Interviewer: What surface does this 94-residue minibinder cover? Its target is a putative PIN family toxin from an Oxalobacteraceae toxin-antitoxin system.

The target sequence is: MRLVLDTNIVISGLLWHGAPRKLLDLVRLQKAEIFTCEELLAELGRVCGYAKFYKKISAAGINIDMLQQNYSSFTKKIIVSKPVPQLCRDINDDIVLACAAKASADLIVTGDVDLLVMKQYQNIPIIQVTEAVRRIQGTMP

The starting binder is: QSEDDLILDVLDFLYDKFPEYSAELYLQAFDPKNKLDLEKVMKTLSSIAKKEGLDPGKIEQEMYESIAKKRGISAEEVKKEIEAAKAKIRAKKQ

Structure prediction before any mutation:
Amino acid sequence: MRLVLDTNIVISGLLWHGAPRKLLDLVRLQKAEIFTCEELLAELGRVCGYAKFYKKISAAGINIDMLQQNYSSFTKKIIVSKPVPQLCRDINDDIVLACAAKASADLIVTGDVDLLVMKQYQNIPIIQVTEAVRRIQGTMP
Amino acid sequence: QSEDDLILDVLDFLYDKFPEYSAELYLQAFDPKNKLDLEKVMKTLSSIAKKEGLDPGKIEQEMYESIAKKRGISAEEVKKEIEAAKAKIRAKKQ
């Protein structure tokens, strides 16, 4: 099962226990695959600088480069074709959609209401993290 | 696939019991280049219990009981499944 995640799902899973963490654990158990791109990895680095994440990162004795390198090491990077279609209010949501289409993703995983209201993009379902976890666990033998 | 389910259950317990370690554990203790395995996760639980000044055996018993309640089985059954899975991993390494 081929996944693309929005950046807030990624940072939540890397820093805290919860449904995003469960999803990342399933990927590290090789039950699904995450696809990303340079633009999404760059956004991850920028978002790690926000005050609400900075405190958690610093308290853990880690830095932004370690976080990005960790995530890159268990995900698959693809090159997104340009120009990126302008479909959303946020260019980073447009990049998520473009990455999912290029990767031939099975699921787009997000908590962003602007994406979730679309229901799908090019027949790729846009779903919440709890539903993604349920679908992956339902395919385990 | 009970080993993978056990790994997930032990991880859930570990993250809930020691939430202050959750980011450090995920980013440093578990090498992302390697598949998670039950022995590594169990060893990590023991190590953190020791670091916190807790008895690792008591923490493991708490873990068995937590998983047992979640699965609706006895803690002894959980312990047997975990020990069987660890023995299988050790046999493969020899």

Designer: It covers a mostly helical face, where leucines and other nonpolar side chains lie among charged and polar ones. All the structures are computed, so every effect on binding is a prediction rather than a measurement. Each mutant is compared with the parent, the best design up to that point.

Interviewer: How would you categorise L8D with L11I?

Designer: Strongly affinity-reducing, by prediction. In the parent's first helix, L8 rests against target L29 and L11 grazes target D25. The mutant cannot be placed reliably, so its contacts are unknown. A charge beside a leucine is a plausible cost, but this pair doesn't separate the mutations.

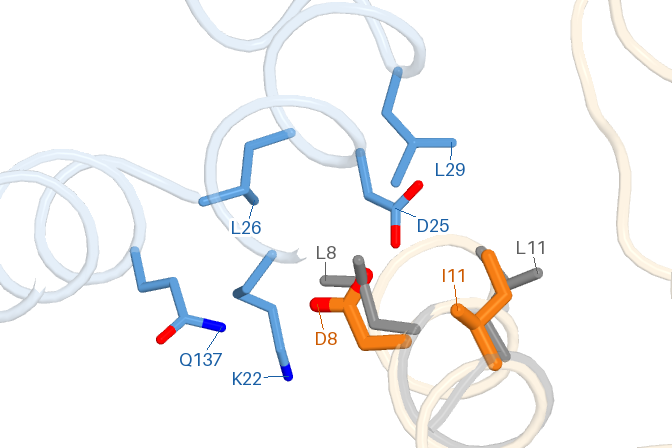
L8D and L11I overlaid on the parent's pose, with old side chains gray, new ones orange, and target residues including D25 and L29 blue. The close-ups each come from a single predicted structure, whose polar contacts are dashed; some don't hold up in repeat predictions, and the text doesn't count them.

Interviewer: Is A23G with F30M harmful or helpful to the complex?

Designer: Predicted to be very harmful. In the parent, A23 in helix 2 touches target L15, and the backbone of loop residue F30 hydrogen-bonds to target R28. Again, no trustworthy pose emerges. Glycine removes a methyl group and may loosen the helix, though the methionine could also be responsible.

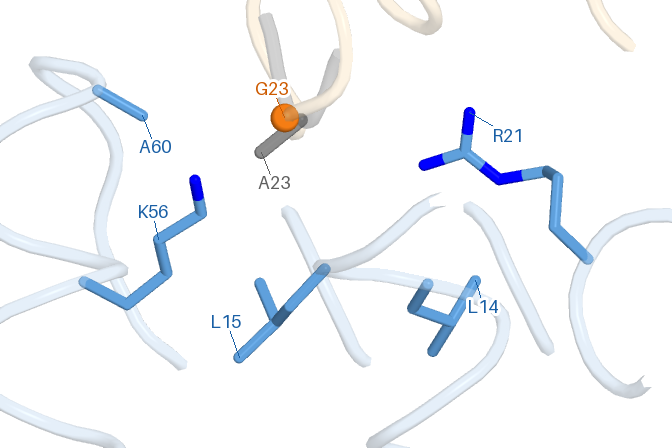
A23G with target L14, L15 and R21.

Interviewer: Does the mutant with S22D and Y26F lose affinity?

Designer: No, it gains predicted affinity and becomes the parent. In helix 2, D22 trades serine's hydrogen bond to the target's L15 backbone for a salt bridge with target K56. F26 gives up tyrosine's hydrogen bonds to the target backbone at L24 and D25, but still lies against target L14, L24, R21 and R28, and adds packing with D25 and F74. Either charge pairing or a snugger ring could explain the gain.

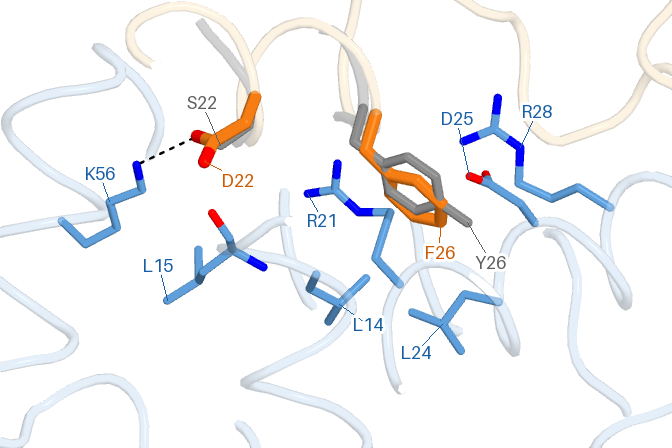
S22D and Y26F with target L14, R21, L24, R28 and K56.

Interviewer: Which category fits S2D with D22S?

Designer: Affinity-reducing, in the model. Binder position 2 has no lasting target contact either way. The restored S22 hydrogen-bonds to target R21 but loses the bridge to target K56. That suggests the bridge is useful, although S2D may contribute to the decline.

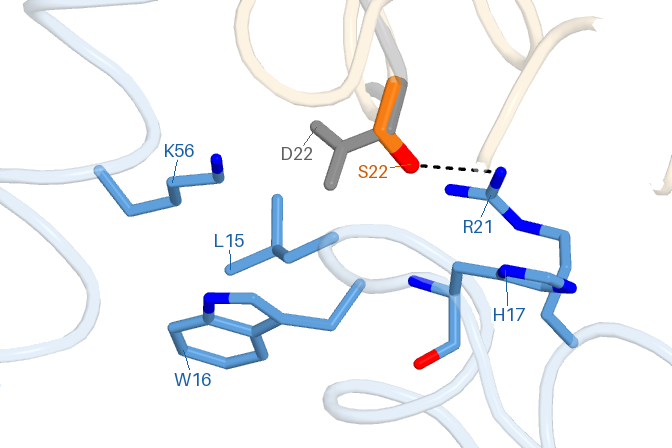
D22S with target H17, R21 and K56.

Interviewer: Do E24K and L27V together help or harm?

Designer: They are predicted to help, and both carry forward. In helix 2, K24 brushes target A60 and I62, where glutamate made no stable contact. V27 keeps target I62 and its backbone hydrogen bond to target N70, while its other packing shifts from target L67 and N70 to M66. The smaller side chain may fit this nonpolar patch better, but neither mutation is tested alone.

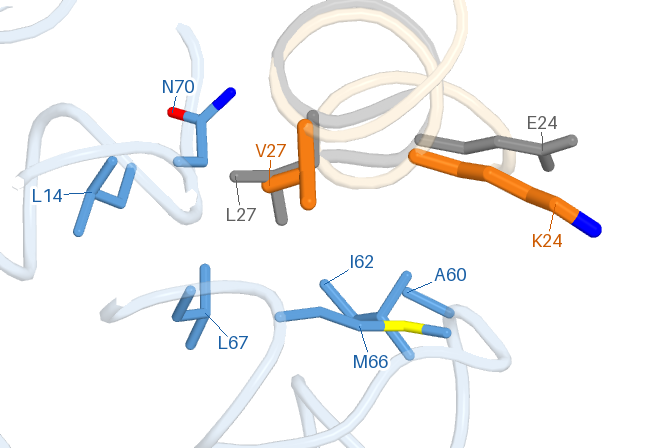
E24K and L27V with target A60, I62, M66 and N70.

Interviewer: Does L45F cost affinity?

Designer: No, it brings a large predicted gain and joins the parent. Position 45 is in helix 3, and neither side chain keeps contact with the target, so direct contacts don't explain this. Elsewhere, binder D4 meets target L29, the binder's P19 backbone hydrogen-bonds to target K56, and binder D22 gains a salt bridge with target R21, while some other contacts go. The larger ring may adjust how the binder's helices sit together.

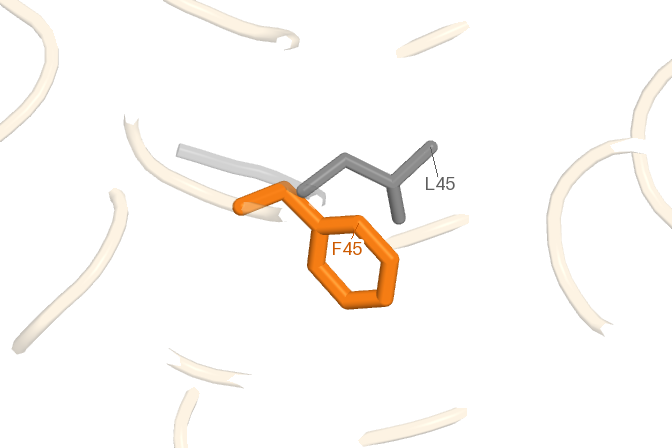
L45F, with the old binder overlaid on the new pose and no target residue near enough to draw.

Interviewer: How do you classify I7G with L36Q?

Designer: As sharply reducing predicted affinity. The parent's I7 touches target L29, while its loop residue L36 nestles against target D25, R28 and L29 and shares a backbone hydrogen bond with R28. Neither replacement holds on to the target. The pair probably strips away nonpolar cover around target L29.

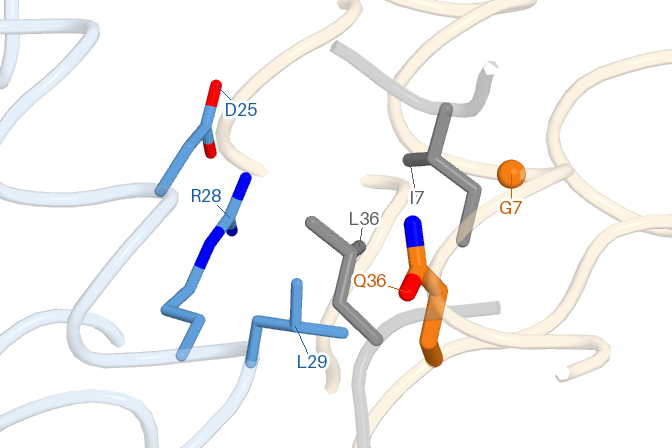
I7G and L36Q with target D25, R28 and L29.

Interviewer: Is K24R helpful or harmful?

Designer: Neither; the prediction is roughly neutral, and the parent keeps lysine. Both side chains lean on target I62. Arginine adds a hydrogen bond to the target's A60 backbone, while binder K35 loses touch with target L29. An extra hydrogen bond need not bring a net benefit.

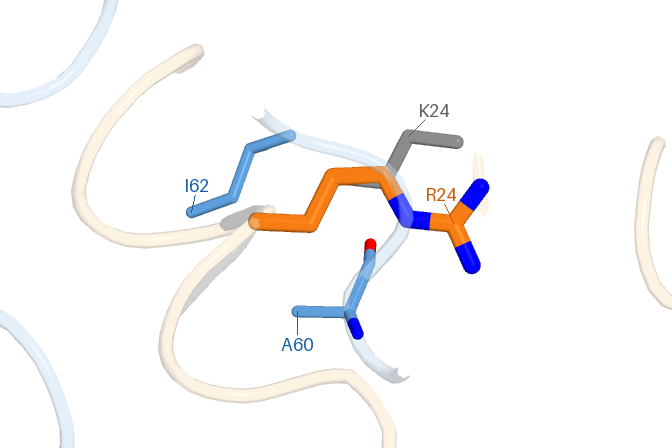
K24R with target A60 and I62.

Interviewer: Is affinity lost with K35R and L36Y?

Designer: Yes, the computed loss is large. In this binder loop, R35 keeps target Q30 and escapes the like charge of target K31, but leaves target L29. Y36 retains leucine's neighbours and hydrogen-bonds to target D25 and R28, yet the backbone-to-backbone bond with R28 disappears. The bulkier residues may displace the loop.

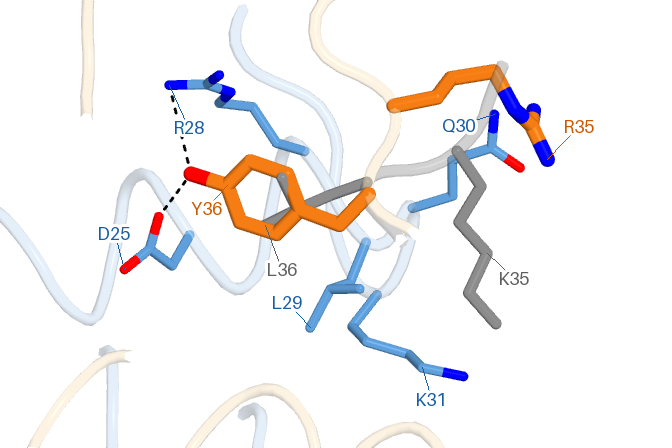
K35R and L36Y with target D25, R28, L29, Q30 and K31.

Interviewer: Where does P32N with K35N fall?

Designer: It is modelled as strongly affinity-reducing. The parent's P32 touches target S73; N32 hydrogen-bonds to it and reaches target R28 and F74. N35 replaces lysine's packing against target L29 and Q30 with a hydrogen bond to Q30. Farther off, the bridge from binder D22 to target R21 goes. Lost proline rigidity or lost packing could outweigh the new polar contacts.

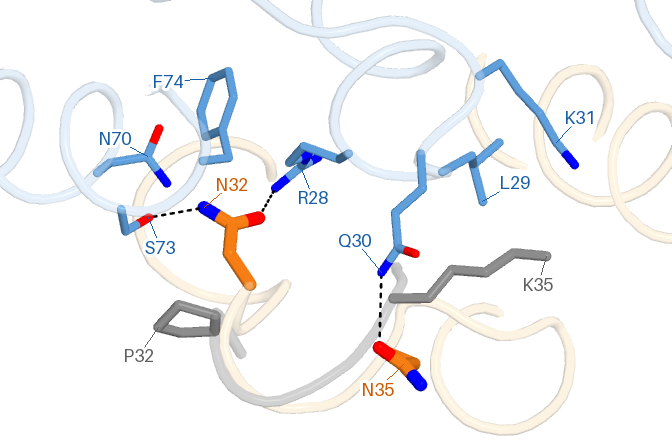
P32N and K35N with target R28, L29, Q30, S73 and F74.

Interviewer: Does L8D alone help or harm the complex?

Designer: The model says it harms it greatly. D8 forms a salt bridge with target K22 but abandons target L29, and binder F30 comes away from target F74. Nonpolar contact seems to be worth more here than a charge pair. This mutation could account for the earlier result with L11I, whose own effect remains unknown.

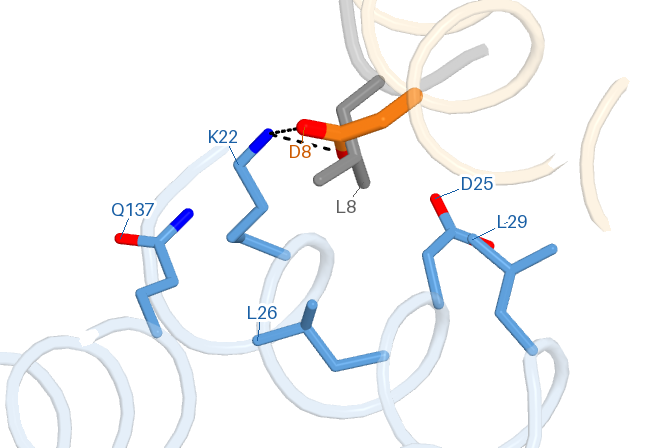
L8D with target K22, D25 and L29.

Interviewer: Does the mutant with L11E and Y15H lose affinity?

Designer: Yes, a great deal, by prediction. In helix 1, L11 lies against target D25, and glutamate there puts like charges together. Y15 spans target H17 and R21 and hydrogen-bonds to D25, whereas histidine keeps only H17. Salt bridges to target K22 and K56 also vanish. Both mutations plausibly make worse neighbours for target D25.

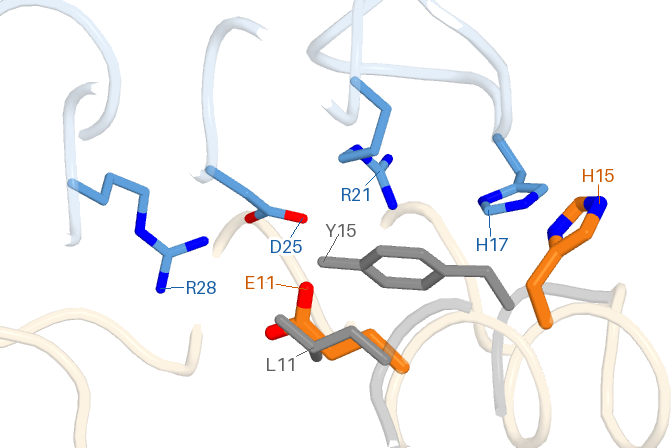
L11E and Y15H with target H17, R21 and D25.

Interviewer: How would you categorise A23V with K35P?

Designer: Expected to be strongly affinity-reducing. V23 keeps alanine's contact with target L15 and adds target K56, A60 and I62, but neighbouring binder D22 loses its bonds to target H17 and R21. P35 retains target Q30 and loses L29. Valine may crowd its site, or proline may distort the loop.

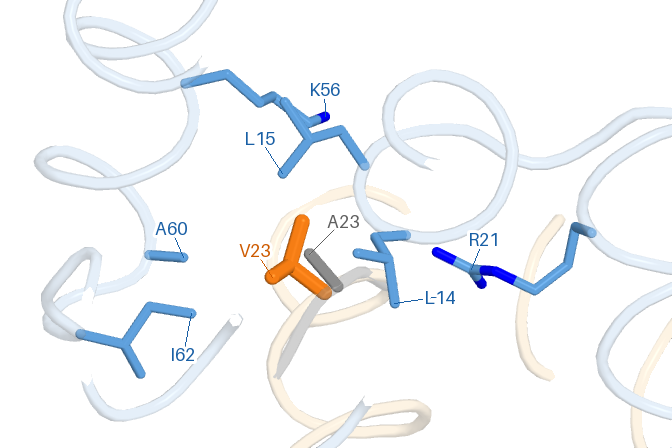
A23V with target L15, K56, A60 and I62.

Interviewer: Is L36N harmful or helpful?

Designer: Very harmful, in the prediction. Asparagine is close to leucine in size, but polar, and it keeps none of the contacts with target D25, R28 and L29. Adjacent binder K35 also lets go of the target. This single mutation suggests that L36 anchors the loop.

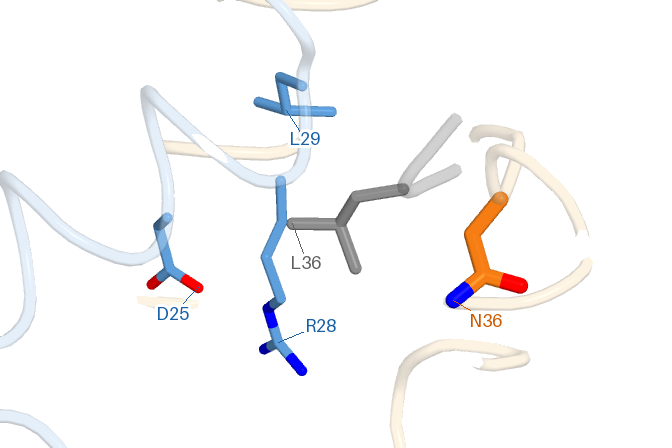
L36N with target D25, R28 and L29.

Interviewer: Does affinity drop with F26L and K35R?

Designer: Yes, predicted affinity drops steeply. Binder L26 still touches target L14, R21 and R28, but loses the ring's reach to L24, D25 and F74. R35 keeps lysine's contacts and adds a hydrogen bond to the target's L29 backbone. An underfilled site at binder position 26 is a likely cause, though arginine cannot be cleared.

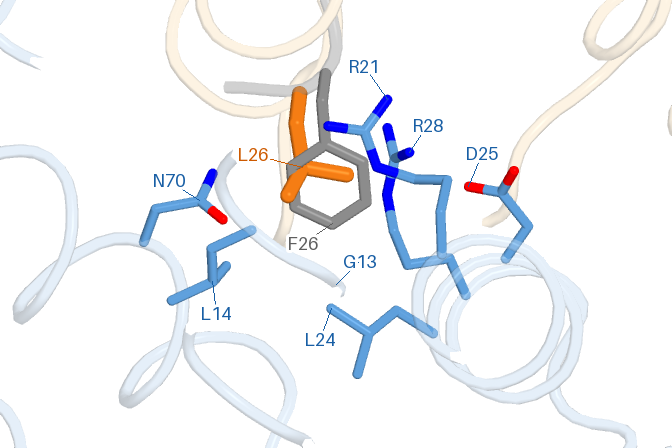
F26L with target L14, R21, L24, D25 and R28.

Interviewer: Which category does D22E belong in?

Designer: Affinity-reducing, by a wide computed margin. Glutamate keeps the hydrogen bond to the target's H17 backbone and the bridge to target K56, and it touches target W16. However, the bridge to target R21 goes, as does binder P19's backbone bond to K56. With charge unchanged, the extra length seems to be the problem.

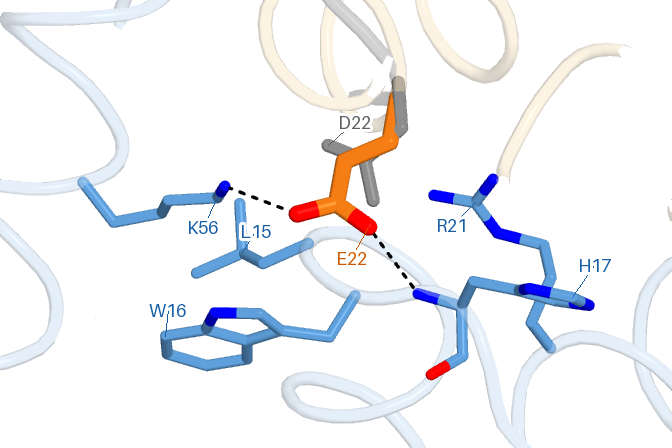
D22E with target W16, H17, R21 and K56.

Interviewer: Do Y15T and E20A help or harm?

Designer: They are predicted to do considerable harm. T15 still touches target H17, but lacks tyrosine's contact with target R21 and its hydrogen bond to target D25. In the following loop, A20 loses glutamate's glancing contact with target A59 and A60. Losing tyrosine's reach looks the likelier cause, although it isn't isolated.

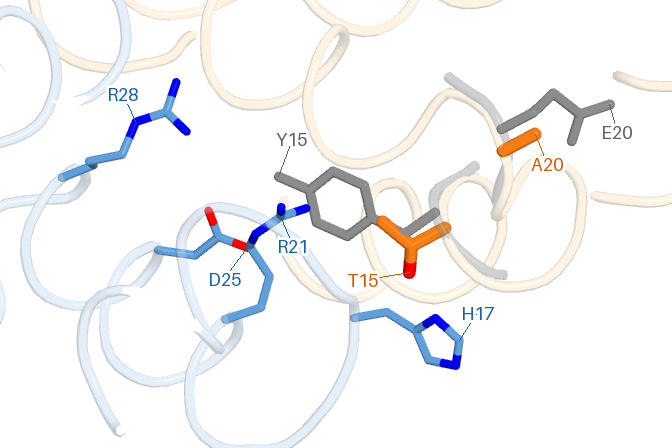
Y15T and E20A with target H17, R21 and D25.

Interviewer: Does the mutant with D12N and F26L lose affinity?

Designer: Yes, the modelled loss is large. In helix 1, D12 hydrogen-bonds to target H17 and pairs with target K22, while neutral asparagine only skims H17. Binder L26 again misses target L24, D25 and F74. Both mutants containing F26L fare poorly, which points toward the ring, but each carries another mutation.

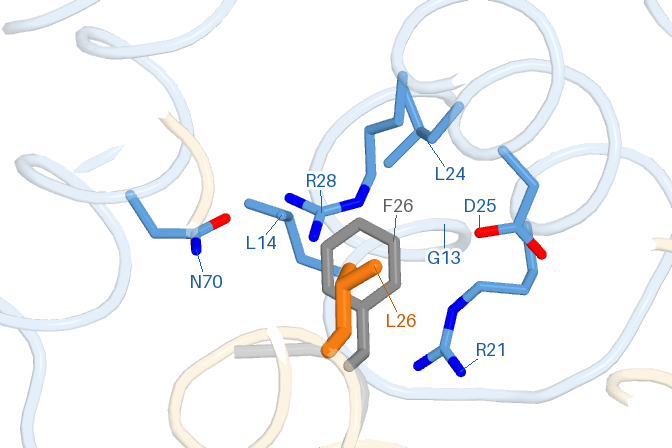
F26L with target L14, R21, L24, R28 and N70.

Interviewer: Which design comes out best overall?

Designer: The one carrying S22D, E24K, Y26F, L27V and L45F. It is predicted to bind far better than the start, and its interface is modelled with confidence.

Its sequence is: QSEDDLILDVLDFLYDKFPEYDAKLFVQAFDPKNKLDLEKVMKTFSSIAKKEGLDPGKIEQEMYESIAKKRGISAEEVKKEIEAAKAKIRAKKQ

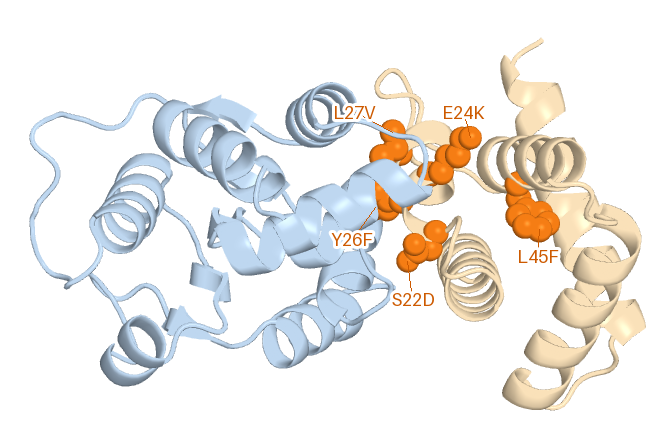
The final complex, with the target pale blue, the binder pale orange and side chains that differ from the start as orange spheres.

Interviewer: What does this target want from a binder?

Designer: The predictions favor nonpolar cover around target L29 from binder I7, L8 and L36, with single mutations supporting both leucines. They also favor aspartate at binder position 22, where it bridges target R21 and K56, and phenylalanine at 45, away from the interface.

On the less direct evidence of paired mutations, they favor an aromatic F26 between target L14, L24 and F74, a small A23 against target L15, and V27 beside target M66. Binder Y15 reaches target D25, and binder D12 meets target H17 and K22. Binder position 24 accepts lysine or arginine.

They argue against polar replacements for the binder's contacting leucines, a negative charge beside target D25, a longer acid at 22, and smaller side chains at 15 or 26. Every mutant altering the binder loop at 32, 35 or 36 fares far worse, even when it gains hydrogen bonds, so the predictions favor keeping that loop's existing fit.